# Mutating a nanobody against a gammaproteobacterial acyltransferase

The target was an acyltransferase from Gammaproteobacteria, possibly a single domain of it.

Target sequence: MKVFKCYELPSQVILKGEFDETCEVSFSQESLKALELGKLKLRIHKHGGRKAKISSLNISIESISGNISIFVGNDNSSVSLGLNTIGAYDLRLWRTSKIVIGKYTTSNGVRIVCNNSEFICGEDCMFSDNILIQSADQHGIVDLEAGAIINNNYKSVVLGNHVWLGRNSTITANASIGEGAVIGTAATVTSKIPAKVIAVGVPARVIKENHTWCRSPVSLDLFAKQYIDEIC

Starting nanobody, numbered sequentially along the chain: QVQLVETGGGLVQAGGSLRLSCATSGFTSIIPIAGWYRQAPGKERELVASIRNDGKIYYADSVKGRFTISRDNAKNTISLEMNSLKPDDTAVYYCNIPISEGGYTENWGQGTQVTVSS

Structure prediction before any mutation:
Amino acid sequence: MKVFKCYELPSQVILKGEFDETCEVSFSQESLKALELGKLKLRIHKHGGRKAKISSLNISIESISGNISIFVGNDNSSVSLGLNTIGAYDLRLWRTSKIVIGKYTTSNGVRIVCNNSEFICGEDCMFSDNILIQSADQHGIVDLEAGAIINNNYKSVVLGNHVWLGRNSTITANASIGEGAVIGTAATVTSKIPAKVIAVGVPARVIKENHTWCRSPVSLDLFAKQYIDEIC
Amino acid sequence: QVQLVETGGGLVQAGGSLRLSCATSGFTSIIPIAGWYRQAPGKERELVASIRNDGKIYYADSVKGRFTISRDNAKNTISLEMNSLKPDDTAVYYCNIPISEGGYTENWGQGTQVTVSS
């Protein structure tokens, strides 16, 4: 991994806003090469109305192609895109937040919003397009009897390995999705989805058990076969 | 412009050995994952072995202990060493690299014939 301060980033990286010396961005050799060849595009923006420089940001990129946009509003956030990650990621971090994308994961278009929260996915996930992952509410919910905000706690959204998020699906706070699960087109996941199921609808409900997915429509592909053999 | 060329096939007697090689061109990065499939006449194409660039390896049950997949990252080549060959191993062997900048795609070679005589 080669480590850069934000003010020392390669010219191919689009940087907007002020980031102090505590912020670091690291690249694998393959990611840095992909960036230089224009196969990987990276944009890092300071976002929101805060005057102070962003501090304590840590970004680790091992992606080999795609478009990555990272918007940061506050201090103490981290983003990790694992080995051989590919595709389009729109990552928005508010307050102390963390995003981890497991190795070999692909995305045709996902927006991940974290606000005092984290999103973590395992290996070889497939995000279709127009996916929204809202890992925390961005505003307070007030209980009128208590006179108090009830949702100001650290949230975590976790996907296991080999999860398929269908086109237009939405994942909200307190959701978790077990390994090998399939989330259908336009489904909204608001709670725990077990491993190796197909879940659909708003809110998402399990419609098939003991099922998973593969990238090829006609044969078990390399990733799927490895996954299936590991769980059998 | 991604191209895969399989070599090393041929006729061999049962119990013999062959080494298949997949030469790749048009790739500018280390190959994330590659595999060998085979297709016998009248049968569906089946996965034989695969290797990830993190070191994880898969073998089909029918070839475990007899076949060894390996990779040379410097040359971007993927090899399959086949030992203790059986007549049931007779097939066209294909190299496959499921990568693109936009996600999963299928890149196949033209195949190399392996024939194992009894």

All structures and binding changes were computed rather than measured, with each variant judged on its predicted interface.

## Round 1: T28I, P32L, Y104N

The starting nanobody served as the template. In CDR1, T28 hydrogen-bonded to target K39, and P32 lay against target N84 and Y104. The nanobody's own Y104, in CDR3, rested on target R215 and S216.

Predicted affinity fell sharply, and the template was kept. The variant could not be placed reliably on the target. Losing a hydroxyl at 28, a rigid proline or an aromatic ring could each have contributed.

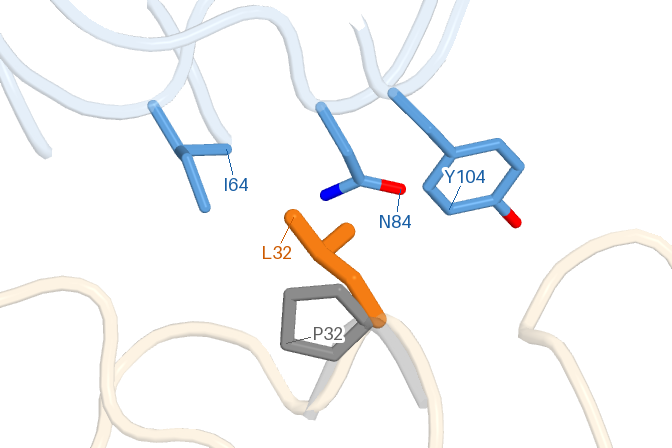
Nanobody P32L near target I64, N84 and Y104, with the old side chain gray, the new one orange and target residues blue. These views use one predicted model apiece and draw its polar contacts as dashes; the text counts only contacts that most of the models share.

## Round 2: G35K, P98Q, G102A

Nanobody G35 (CDR1) grazed target L222, while P98 (CDR3) packed against it. G102 (CDR3) had no lasting contact.

The trio was predicted to be very harmful and was dropped. No dependable binding mode emerged. Long polar side chains may have been poor neighbors for the hydrophobic leucine, though no mutation was isolated.

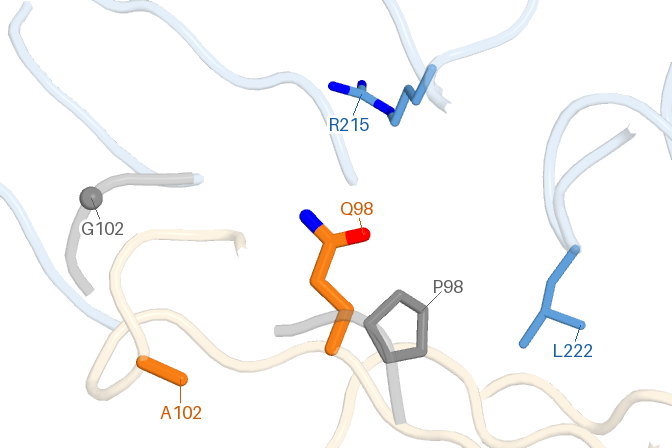
Nanobody P98Q and G102A, with target R215 and L222.

## Round 3: S29G, P32V, P98Y

In CDR1, S29 brushed target E30 and P32 contacted target N84 and Y104. In CDR3, P98 sat against target L222.

Predicted affinity held roughly level, so the template stayed. Nanobody Y98 spread across target D221, L222 and F223, but V32 kept only N84, and I30 lost a backbone hydrogen bond to target E30. Gains and losses may have canceled.

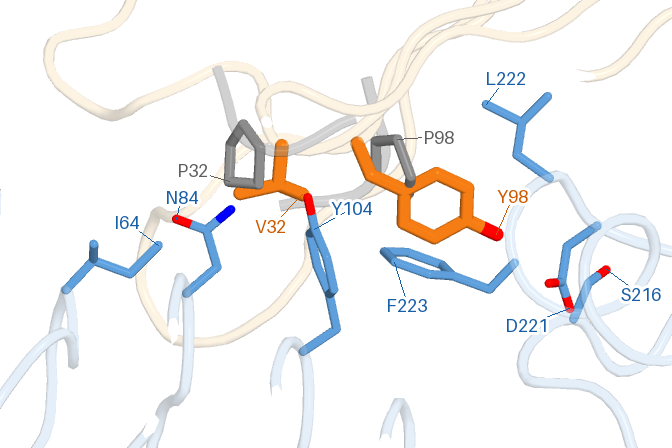
Nanobody P32V and P98Y, with target N84, Y104, D221, L222 and F223.

## Round 4: T28V

This CDR1 mutation exchanged a hydroxyl for a methyl group on the threonine that hydrogen-bonded to target K39.

The result was a steep fall in predicted affinity, with no credible complex, and the template was unchanged. Valine is nearly threonine's shape, so the missing hydroxyl was the likely cause. T28I had removed the same group in round 1.

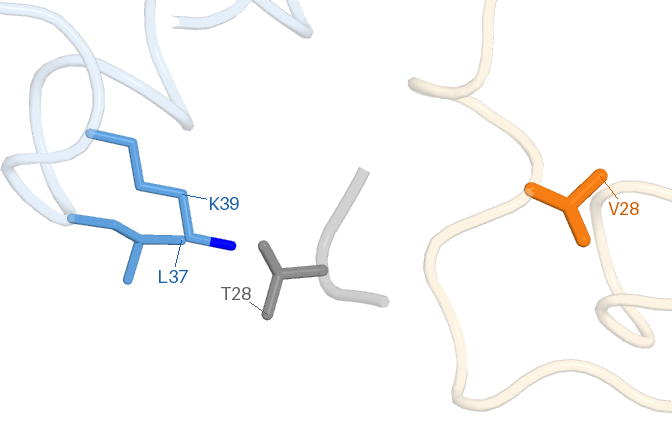
Nanobody T28V beside target L37 and K39.

## Round 5: I33M, P98A, Y104F

Nanobody I33 (CDR1) packed on L222 and F223 of a target helix. In CDR3, P98 also met L222, and Y104 lay on target loop residues R215 and S216.

Predicted affinity rose, and this variant became the template. M33 kept both partners and reached target Q226, whereas A98 only skimmed L222 and F223. Nanobody F104 settled among target I86, Y104, T106, R215 and F223. Shedding the hydroxyl may have let the ring enter this largely hydrophobic site, but the credit could not be divided among the three mutations.

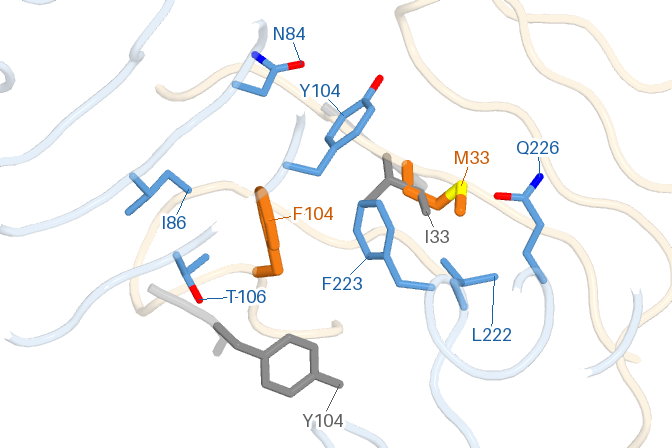
Nanobody Y104F and I33M, with target I86, Y104, T106, L222, F223 and Q226.

## Round 6: N53H

Nanobody N53, in CDR2, formed hydrogen bonds with target loop residues N84 and Y104.

Histidine was predicted to be highly harmful and was not adopted. The binding arrangement became uncertain. Although histidine can hydrogen-bond, its larger ring probably could not reproduce the geometry of the compact amide.

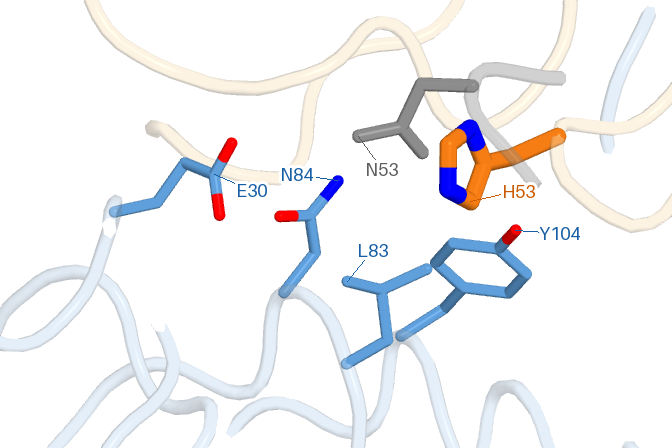
Nanobody N53H near target L83, N84 and Y104.

## Round 7: D54Q, F104Y

Nanobody D54 (CDR2) made a salt bridge to target K103 and met target Y104 through packing and a backbone hydrogen bond. F104 (CDR3) occupied the site around target I86 and F223.

The pair lowered predicted affinity greatly and was discarded, with no reliable pose to inspect. Glutamine could not keep the salt bridge, and tyrosine restored a hydroxyl near hydrophobic residues. Since the starting design had docked with that tyrosine, the lost charge was the stronger suspect.

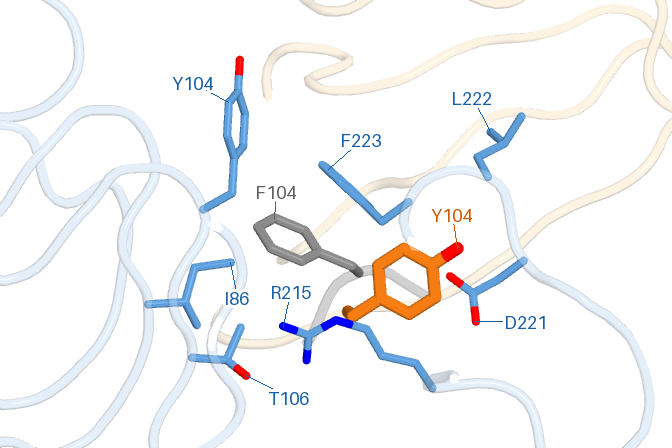
Nanobody F104Y, with target I86, Y104, T106, R215 and F223.

## Round 8: S29E, P32V, G35F

All three mutations lay in CDR1. S29 lightly touched target K39, P32 packed on target Y104, and G35 sat at the edge of target L222.

A large drop in predicted affinity left the template in place. No convincing complex formed. V32 had been tolerated in round 3, which pointed toward the new charge at 29 or the bulk at 35. Both variants that enlarged G35 had fared badly, suggesting little room there.

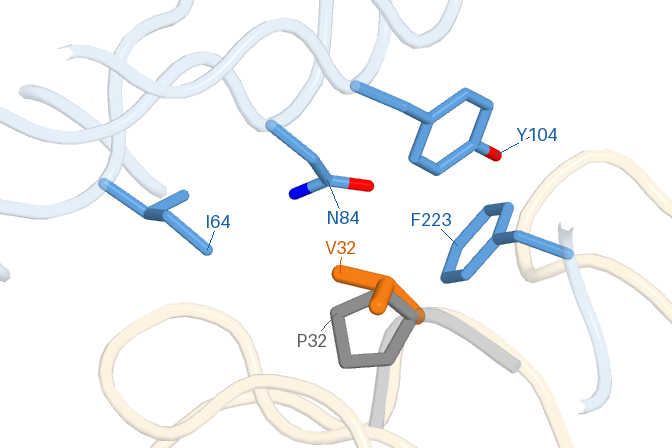
Nanobody P32V near target I64, N84, Y104 and F223.

## Round 9: I30L, I57F, S100Y

Nanobody I30 (CDR1) contacted target E30 and I64, I57 (CDR2) grazed target Q226, and S100 (CDR3) leaned on target I64.

The set was predicted to be harmless but no real gain, and was not carried forward. Y100 packed on target I86, T106 and R215 and hydrogen-bonded to R215. However, L30 lost I64, F57 found no steady partner, and nanobody D54 let go of target Y104. These losses plausibly offset the new ring's contacts.

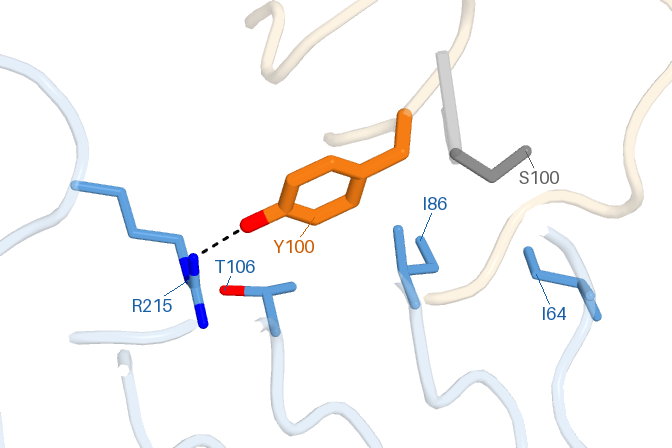
Nanobody S100Y, with target I64, I86, T106 and R215.

## Round 10: M33L, R52S

Nanobody M33 (CDR1) lay against target L222, F223 and Q226. R52 (CDR2) packed on target Y104 and formed a salt bridge with E123, despite the like charge of target K103 nearby.

Predicted affinity fell a long way, and the template stood. L33 kept methionine's partners, but S52 lost the salt bridge and only brushed target Y104 and Q226. Losing arginine's reach and charge was the likelier cause, even though nanobody K56 picked up a salt bridge to E123.

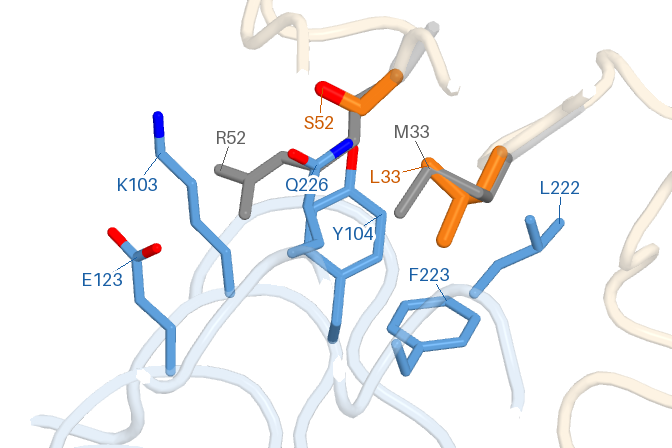
Nanobody M33L and R52S, with target K103, Y104, E123, L222, F223 and Q226.

## Round 11: F104H

The CDR3 phenylalanine was surrounded by target I86, Y104, T106, R215 and F223.

Its replacement was predicted to be severely harmful, and phenylalanine stayed. The variant had no well-defined placement. A smaller, more polar ring probably suited this site poorly, consistent with the variant carrying asparagine here in round 1.

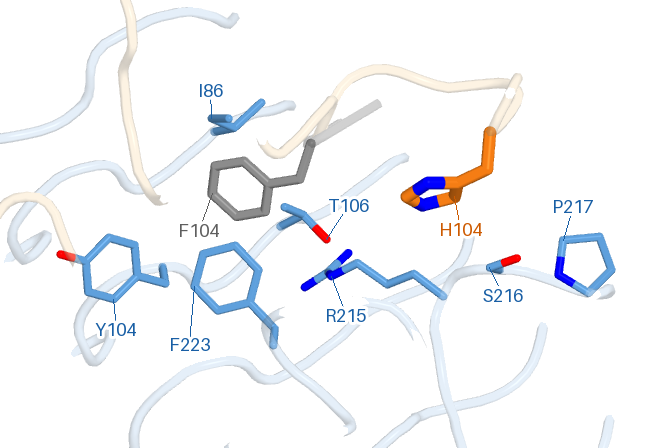
Nanobody F104H among target I86, Y104, T106, R215 and F223.

## Round 12: I30N, R52L, E106K

Nanobody I30 (CDR1) touched target E30 and I64, and R52 (CDR2) paired with target E123 while lying on target Y104. E106 (CDR3) packed on target D221 and hydrogen-bonded to the backbone of L222.

Down went predicted affinity, by a wide margin, and the variant was set aside without a trustworthy pose. As in round 10, the arginine was gone. A polar residue facing target I64, or a lysine unable to accept the backbone hydrogen bond, could also have been responsible.

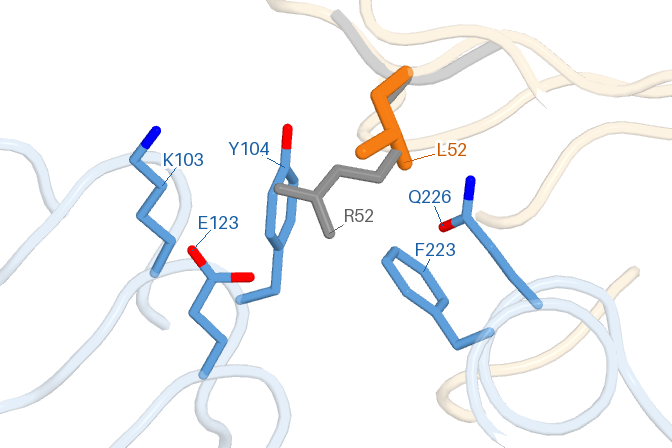
Nanobody R52L near target K103, Y104 and E123.

## Round 13: P32L, A34S

In CDR1, P32 packed on target Y104, and A34 made only glancing contact with target L222.

The pair was predicted to be helpful and entered the template. L32 spanned target N84, Y104 and F223, linking the loops to the helix, while S34 remained peripheral. Nanobody L47, Y58 and A98 also gained packing on that helix. Leucine's reach was a plausible explanation, though it was not tested alone. Its presence in round 1 showed how companion mutations and a different template could change the picture.

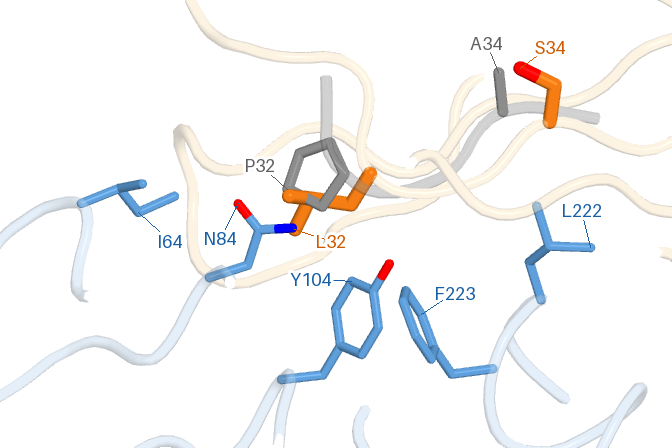
Nanobody P32L and A34S, with target N84, Y104, L222 and F223.

## Round 14: K56N

Nanobody K56, in CDR2, formed a salt bridge with E230 on the target helix.

With asparagine, predicted affinity rose, and the mutation joined the template. N56 gave up the salt bridge and hydrogen-bonded to target Q226. A short amide may have held its partner at less cost than a long, flexible lysine, as exposed salt bridges often contribute little.

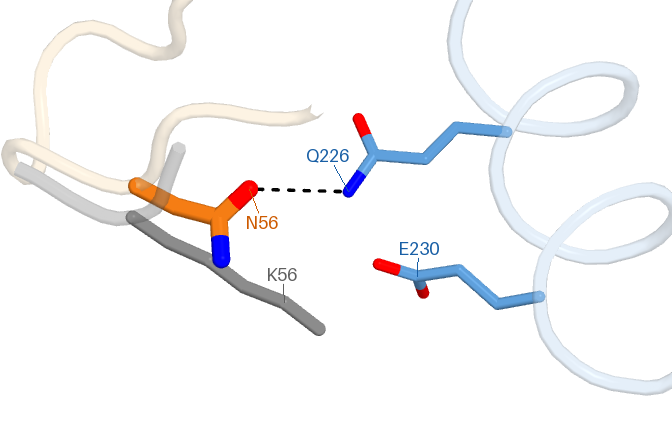
Nanobody K56N beside target Q226 and E230.

## Round 15: S50Y, N53R

Both CDR2 residues made hydrogen bonds, S50 to target Q226 and N53 to target N84 and Y104.

The prediction was of a heavy loss in affinity, so neither mutation was kept. No stable placement was found. Both replacements were much larger and may have crowded out close polar contacts, echoing N53H, though their effects were not separated.

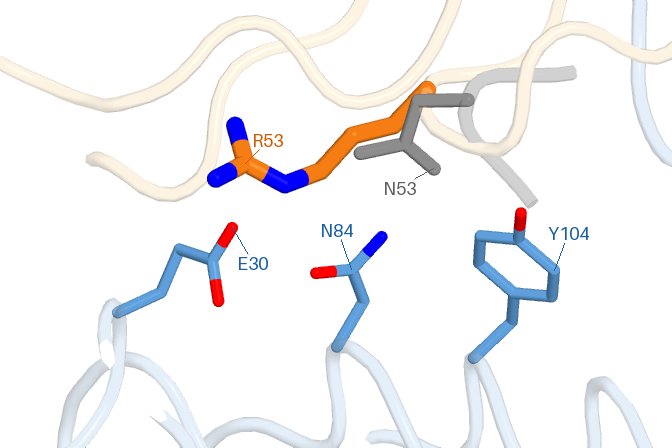
Nanobody N53R near target E30, N84 and Y104.

## The final design and what the predictions favored

The best design came from round 14 and carried P32L, I33M, A34S, K56N, P98A and Y104F. Its modelled interface was confident, and its predicted affinity was far above the start.

Final sequence: QVQLVETGGGLVQAGGSLRLSCATSGFTSIILMSGWYRQAPGKERELVASIRNDGNIYYADSVKGRFTISRDNAKNTISLEMNSLKPDDTAVYYCNIAISEGGFTENWGQGTQVTVSS

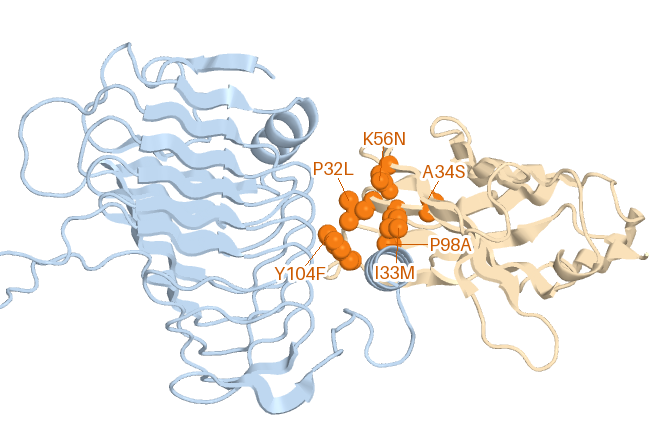
The final complex, with the target pale blue, the nanobody pale orange and side chains differing from the start as orange spheres.

The predictions favored hydrophobic cover around target L222 and F223. Nanobody L32, M33, A98 and framework Y37 supplied it, with F104 extending toward target I86. Y37 and E106 also hydrogen-bonded to the target backbone there.

Farther along the helix, the favored partners were uncharged and polar: nanobody S50 and N56 for target Q226, and Y58 for target D229. The target loops were best matched by CDR2's R52, N53 and D54, offering a positive charge to E123, a small amide to N84 and Y104, and a negative charge to K103.

The clearest mutations to avoid were T28V, N53H and F104H, each predicted to be very harmful alone, although T28 was not among the final design's main contacts. Evidence from combined mutations also argued against enlarging nanobody G35 or S50 and against removing the charges of R52, D54 or E106.